Mutational analysis of a nanobody designed against a PqqD family protein

The target is a PqqD family protein from Neisseriales.

Target sequence: MLEINPTKKIQRIDKDVTETEVEGSVVLLHIENGQYYNFNKTGSDLWNGLAQPLSMNELVKLIVDKYSITTDDCQKDILVWLNDAFEHKLIQFVD

Starting nanobody, numbered sequentially along the chain: EVQLLESGGGLVQPGGSLRLSCAASGRTSELTAMAWFRQAPGKERELVSEIKSDGIINYADSVKGRFTISRDNSKNTLYLQMNSLKPEDTAVYYCNAQRERVGMTVSYWGQGTLVTVSS

Backbone model:
């Protein structure tokens, strides 16, 4: 699991993916590896939010504000999501 | 990374049987479900049956009582026993595997195996 600086900006990588939306949920096909990614409601919110540079702290605030949930479990879940998205080359750090 | 390879498709008469196999290789220990889907010409791909890592099995209504899904963990192989086949079962059958994580499901697909049920 990567150590992620909570203030460093992250942005999604739109290159090499095909995106569609099914019933409010994002589905991606990564052109190079042919793998499909289905995001649930929260994951879709993260993906959509990362159309612009956002930090982990800003992503946590986005989800906490939208769903009125506690920050502790939200942070853990977002960290797992971010690590998976980095592993699959769906997001990158930006300056 | 998971690779799926289907086999066992072919031409069979109505009322006949076939057994499909899907060999899984790669990082299979993290899979949360495996499934068979099918796609008939001009139709959407549909779920036929699934088996979850906790052992829960689901079938589409159209195949209940005729199809049996099973998994051999020692061979990392998923099976579909298809009995009492009907012409409407004609389709390309796809093996699917999923890794479900927080907020993201990664899906892996095989290339498919053709099943034709015809006199």
């Amino acid at each position: 699991m990567l150590e992620i600086n909570p203030t460093k900006k992250i942005q999604r990588i739109d290159k090499d993916v095909t995106e569609t939306e099914v019933e409010g949920s994002v589905v991606l096909l990564h052109i190079e590896n042919g793998q499909y990614y289905n995001f649930n409601k929260t994951g879709s919110d993260l993906w959509n939010g990362l159309a612009q540079p956002l930090s982990m702290n800003e992503l946590v605030k986005l989800i906490v504000d939208k769903y009125s949930i506690t920050t502790d479990d939200c942070q853990k879940d977002i960290l797992v999501w971010l690590n998976d998205a980095f592993e699959h080359k769906l997001i990158q750090f930006v300056d | 990374e998971v690779q799926l390879l289907e086999s066992g498709g072919g031409l069979v008469q109505p009322g006949g049987s076939l057994r499909l196999s899907c060999a899984a290789s790669g990082r299979t220990s993290e899979l949360t479900a495996m499934a068979w889907f099918r796609q008939a010409p001009g139709k959407e791909r549909e779920l036929v049956s699934e088996i979850k890592s906790d052992g829960i099995i689901n079938y589409a209504d159209s195949v209940k009582g005729r199809f049996t899904i099973s998994r051999d963990n020692s061979k990392n192989t998923l099976y579909l026993q298809m009995n009492s086949l009907k012409p409407e079962d004609t389709a390309v059958y796809y093996c699917n595997a999923q890794r479900e994580r927080v907020g993201m499901t990664v899906s892996y697909w095989g290339q498919g195996t053709l099943v034709t049920v015809s006199s």

All structures and outcomes described here are computed predictions, and none has been measured.

Trial 1 tests Val102Ile in the binder's CDR3 loop, and the variant is predicted to bind worse than the starting design, which remains the incumbent. Val102 rests against Asp77 and Val80 on a target helix. With isoleucine, the binder cannot be placed reliably, so the extra methyl group may fit poorly on this surface.

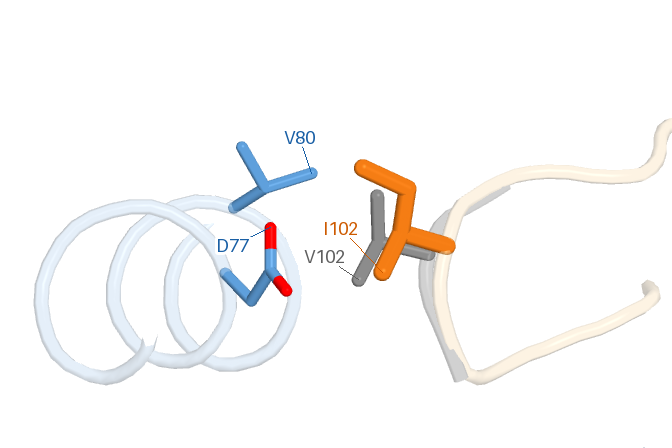
Val102Ile beside target Asp77 and Val80, with the old side chain in gray, the new one in orange and target residues in blue. In every panel, a dashed line is a polar contact in that particular model; the discussion ignores those that don't recur across predictions.

In trial 2, the predicted effect of Met104Pro is a decrease in binding. Met104 lies among target Tyr37, Phe39, Trp81, Asp84 and Ala85, and the variant has no dependable binding mode. Proline probably cannot reach as far into this largely hydrophobic patch, and its ring also restricts the backbone.

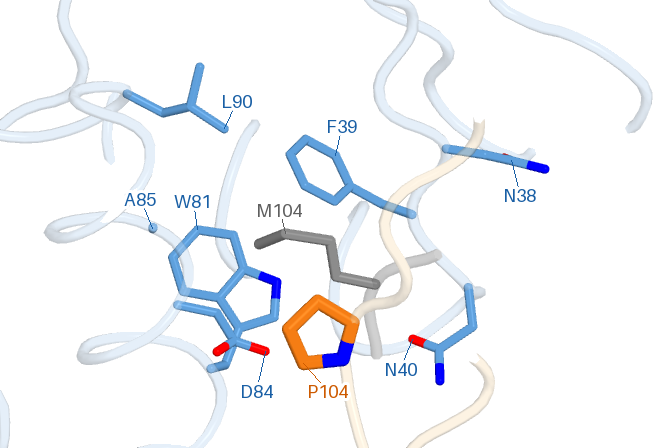
Met104Pro with nearby target residues, including Phe39, Trp81, Asp84 and Ala85.

Once Ser107Asp is introduced in trial 3, the nanobody is expected to become a weaker binder. The backbone of Ser107 hydrogen-bonds to that of Tyr36 in a target strand, whereas the variant's placement is uncertain. Aspartate is a poor strand former and is costly to bury, and either property could disturb this pairing.

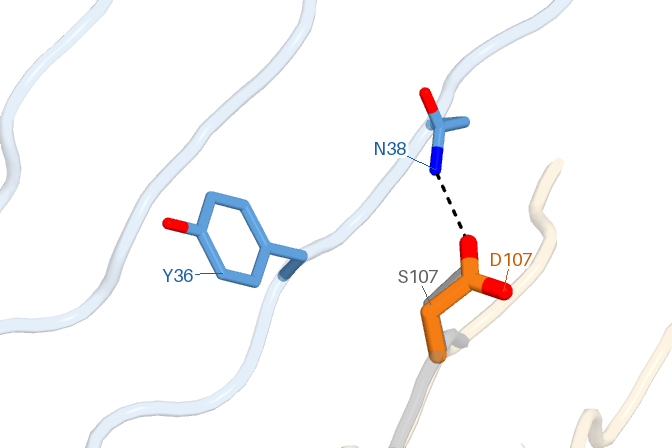
Ser107Asp beside target Tyr36 and Asn38.

In trial 4, the binder with Met104Val/Thr105Leu is predicted to underperform the incumbent. The mutations shorten the side chain that meets target Phe39 and Trp81 and replace a threonine whose backbone pairs with target Asn38. No convincing complex emerges. Lost packing at position 104 is a plausible cause, but the two effects cannot be separated.

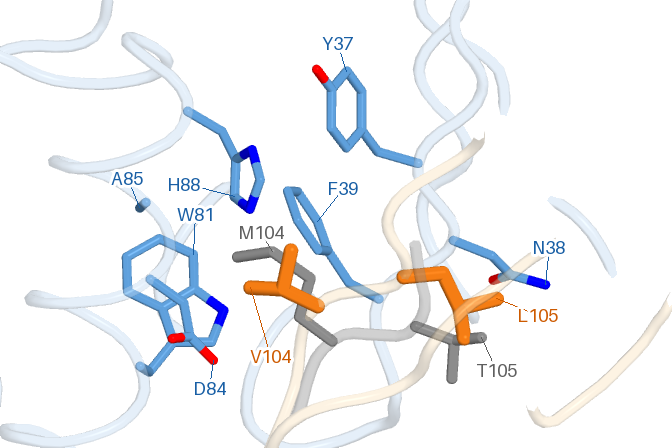
Met104Val/Thr105Leu with target residues including Tyr37, Asn38, Phe39 and Trp81.

The Gly103Ala variant of trial 5 is modelled as binding worse. Gly103 makes a main-chain hydrogen bond with Asn40 in a target loop. Alanine could in principle keep that bond, but the variant's position on the target is too uncertain for contacts to explain the loss.

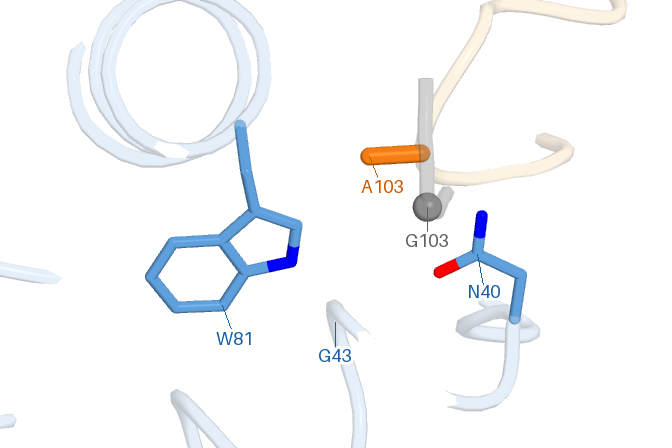
Gly103Ala near target Asn40, Gly43 and Trp81.

For Val106Ile in trial 6, the computed change in binding is an increase. Like valine, Ile106 sits against target Tyr37 and His88, and its extra carbon may fill the space by these rings more fully while keeping a β-branched shape suited to a strand. The gain comes even though binder Arg99 loses its hydrogen bond to target His88 and binder Met104 loses contact with target Tyr37. Val106Ile is carried forward.

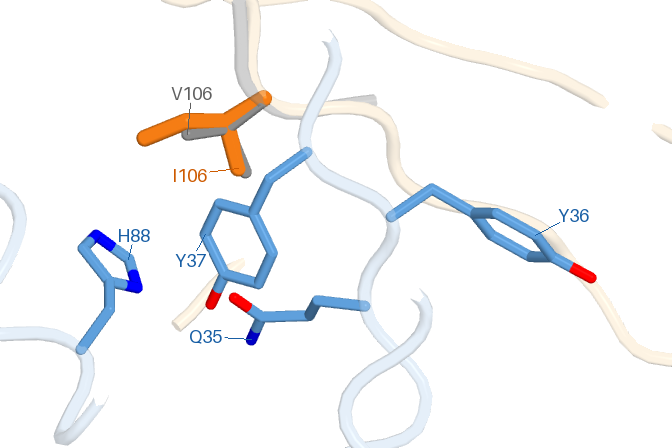
Val106Ile with target Gln35, Tyr36, Tyr37 and His88.

Trial 7 adds Thr105Val, which makes the nanobody a weaker binder in the prediction. The main-chain hydrogen bond to target Asn38 is present before and after. Valine keeps the shape of threonine but has a methyl in place of the hydroxyl, and the contacts do not show why that is unfavorable.

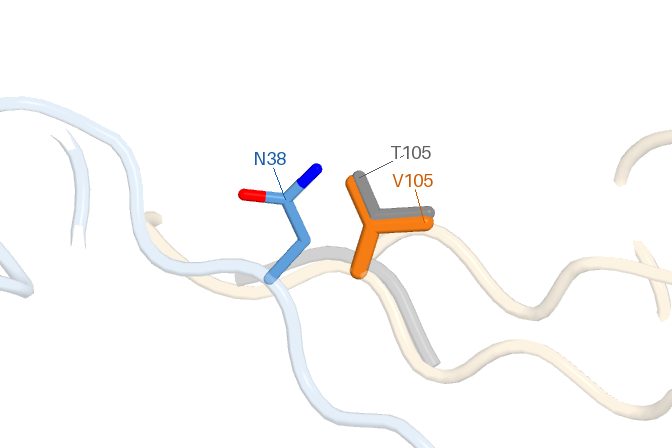
Thr105Val beside target Asn38.

In trial 8, the binder with Met104Gln is predicted to fall short of the incumbent. Methionine contacts target Phe39, Trp81, Asp84 and Ala85. The variant docks differently, with Gln104 lying against target Val80 and hydrogen-bonding to target Asn40 through its own backbone and to the backbone of target Asp77 through its side chain. The aromatic patch probably suits a flexible, nonpolar thioether better than a polar amide of similar length.

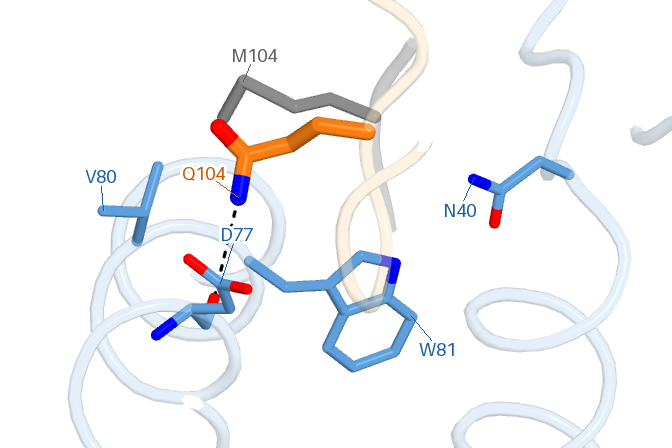
Met104Gln with target Asn40, Asp77, Val80 and Trp81, the old binder superposed on the new pose.

For the Arg101Asn variant of trial 9, the modelled interface is weaker. Arg101 both lies against target Asp84 and forms a salt bridge with it, while the shorter, neutral asparagine offers only a hydrogen bond. Binder Arg99 picks up a salt bridge to target Asp84 and a hydrogen bond to target His88, but these apparently do not compensate.

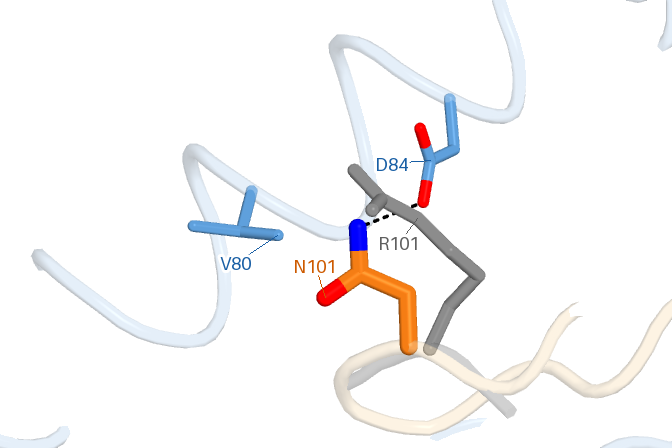
Arg101Asn beside target Val80 and Asp84.

In trial 10, Ile106Tyr produces a large decrease in predicted binding. Isoleucine fits against target Tyr37 and His88, but no reliable arrangement is found with tyrosine. Since the small step up from valine is favorable, the likely reading is that this site accepts a compact aliphatic group and lacks room for a long, rigid ring.

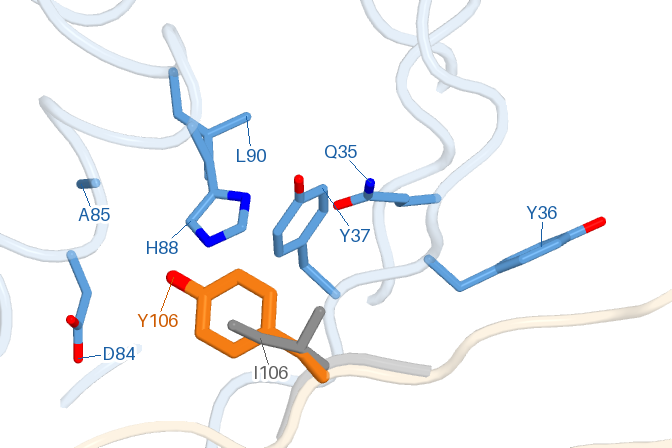
Ile106Tyr superposed on the earlier design's pose, with target residues including Tyr37, Asp84, Ala85 and His88.

Once Gly103Phe/Ser107Gly is introduced in trial 11, the nanobody is predicted to become a tighter binder. Both positions keep their main-chain hydrogen bonds, to target Asn40 and Tyr36 respectively, and the new phenyl ring nestles among target Asn40, Thr42, Asp77, Val80 and Trp81. Binder Asn96 and Gln98 gain hydrogen bonds to target Tyr36, binder Arg99 regains its bond to target His88, and binder Met104 leaves target Ala85. The ring may fill a hollow that alanine is too small to exploit, while glycine may allow a closer approach to target Tyr36. Neither mutation is tested alone, and both are carried forward.

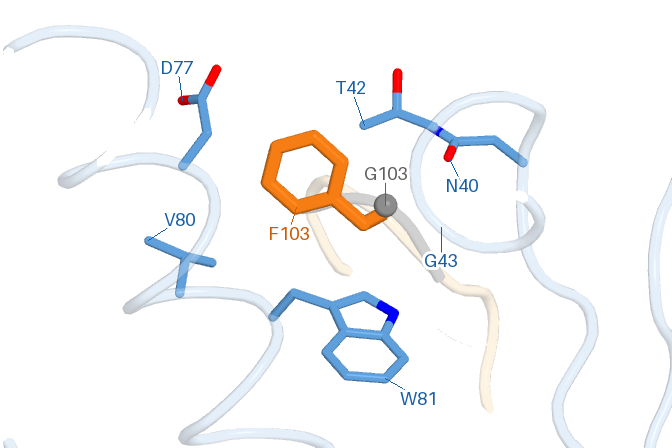
Gly103Phe with target Asn40, Thr42, Gly43, Asp77, Val80 and Trp81.

In trial 12, the binder with Thr105Ile roughly matches the incumbent in predicted binding, and threonine is retained. The backbone pairing with target Asn38 is unchanged. The hydroxyl thus seems dispensable in this background, which cautions against reading the earlier valine result as a need for a polar side chain.

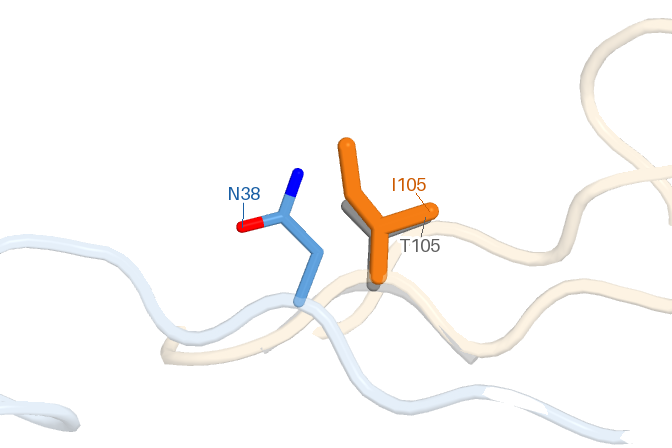
Thr105Ile beside target Asn38.

The Gly107Arg variant of trial 13 is computed to bind far worse. Gly107 pairs with the backbone of target Tyr36, and with arginine the nanobody has no well-defined position on the target. A long, charged side chain is probably hard to accommodate where the two chains run so close together.

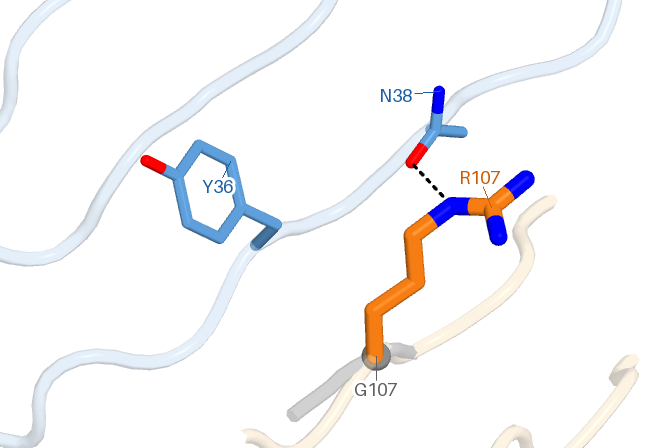
Gly107Arg beside target Tyr36 and Asn38.

In trial 14, the predicted effect of Gly107Ala is a large decrease in binding. The main-chain bond to target Tyr36 survives, but binder Asn96 and Gln98 lose their hydrogen bonds to that residue, and binder Arg99 loses its bond to target His88. Binder Glu1 also comes near the like-charged target Glu87. Even a methyl group appears to disturb the surrounding fit, suggesting that glycine is valuable here because it has no side chain.

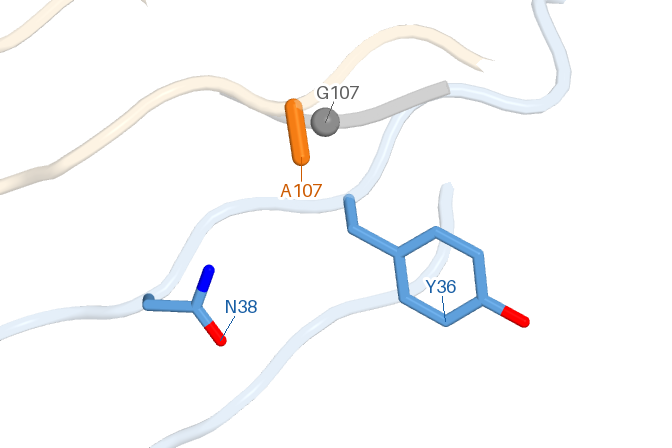
Gly107Ala beside target Tyr36 and Asn38.

With Arg99Lys/Arg101Pro in trial 15, the nanobody is expected to become a much weaker binder. Arg99 hydrogen-bonds to target His88, whereas Lys99 finds no lasting partner on the target. Pro101 still touches target Asp84 but cannot form the salt bridge, and binder Met104 loses contact with the same aspartate. Removal of the charge at position 101 probably contributes, as in trial 9, although the share of each mutation is unknown.

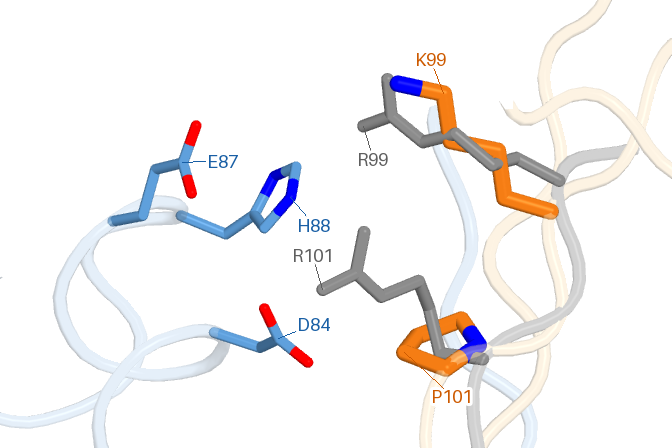
Arg99Lys/Arg101Pro with target Asp84, Glu87 and His88.

In trial 16, the binder with Thr105Asp is predicted to fall far behind the incumbent. Threonine pairs with the backbone of target Asn38, and the aspartate variant yields no trustworthy complex. Threonine, valine and isoleucine all preserve that pairing and are all neutral and β-branched, so the charge or low strand propensity of aspartate may be responsible.

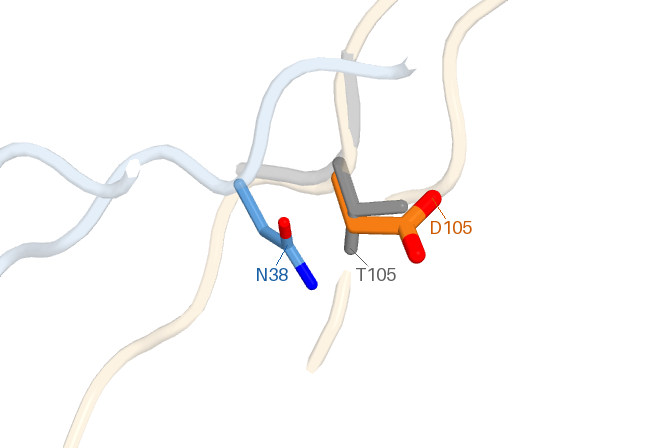
Thr105Asp beside target Asn38.

For the Gln98Leu variant of trial 17, the modelled interface is stronger. This CDR3 position exchanges a hydrogen bond to target Tyr36 for nonpolar packing against it. Covering the aromatic ring may be worth more than a polar bond for which water can compete. Binder Arg99 loses its bond to target His88 and binder Met104 its contact with target Asp84, yet the variant becomes the incumbent.

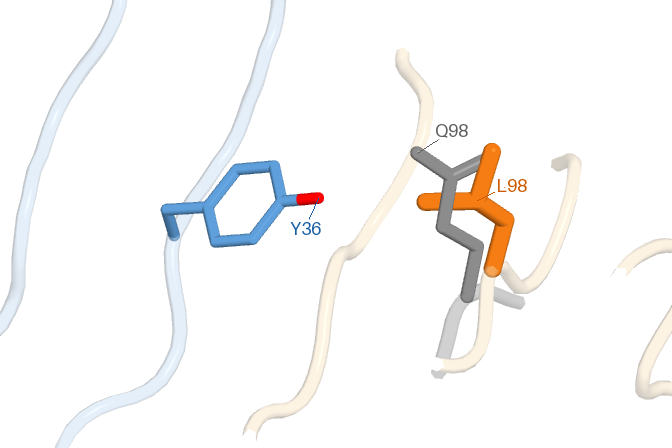
Gln98Leu beside target Tyr36.

For Arg101Lys in trial 18, the computed change in binding is a decrease, and arginine is retained. Lysine keeps the salt bridge to target Asp84, lies against that residue and adds a bridge to target Glu87. Binder Val102 gains a backbone hydrogen bond to target Asn40, and binder Met104 again touches target Asp84. However, Val102 parts from target Val80 and binder Phe103 from target Ile78, and this lost hydrophobic packing may outweigh the new contacts.

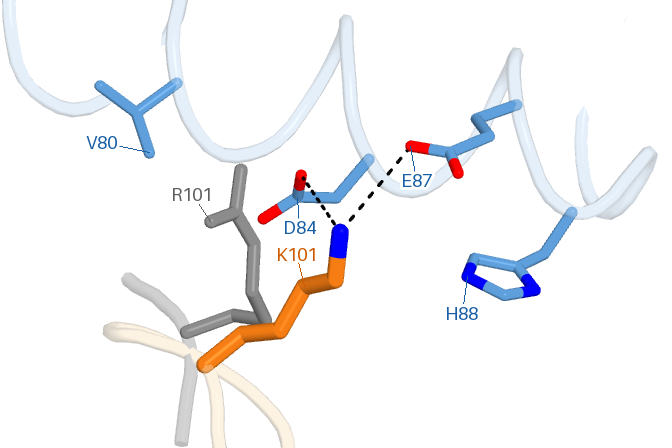
Arg101Lys with target Val80, Asp84, Glu87 and His88.

The best design overall carries Gln98Leu/Gly103Phe/Val106Ile/Ser107Gly. It is predicted to bind far better than the starting nanobody, and its interface is modelled with moderate confidence.

Final sequence: EVQLLESGGGLVQPGGSLRLSCAASGRTSELTAMAWFRQAPGKERELVSEIKSDGIINYADSVKGRFTISRDNSKNTLYLQMNSLKPEDTAVYYCNALRERVFMTIGYWGQGTLVTVSS

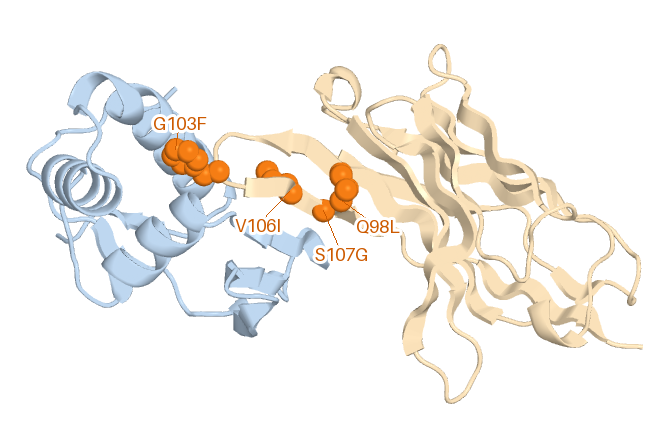
The whole final complex, with the target in pale blue, the binder in pale orange and the side chains that differ from the start as orange spheres.

The predictions favor a CDR3 whose backbone pairs with target Asn40, Asn38 and Tyr36 through binder positions 103, 105 and 107, while its side chains cover the adjoining strand and helices. Phenylalanine at 103, introduced together with glycine at 107, reaches target Thr42, Gly43, Leu46, Asp77, Ile78 and Trp81 in the final model. Methionine is preferred at 104 against target Phe39 and Trp81, isoleucine at 106 against target Tyr37 and His88, leucine at 98 against target Tyr36, and valine at 102 against target Asp77 and Val80. Position 105 accepts threonine or isoleucine, and arginine at 101 is the best partner tried for target Asp84. Binder Arg27, Asn96, Tyr108 and Trp109 also contact the target but remain untested.

The predictions disfavor aspartate in the paired segment, even a small side chain in place of Gly107, a bulky ring at 106, and shorter or polar replacements for Met104. Conservative changes also need care, since isoleucine at 102, alanine at 103, valine at 105 and lysine at 101 each weaken predicted binding.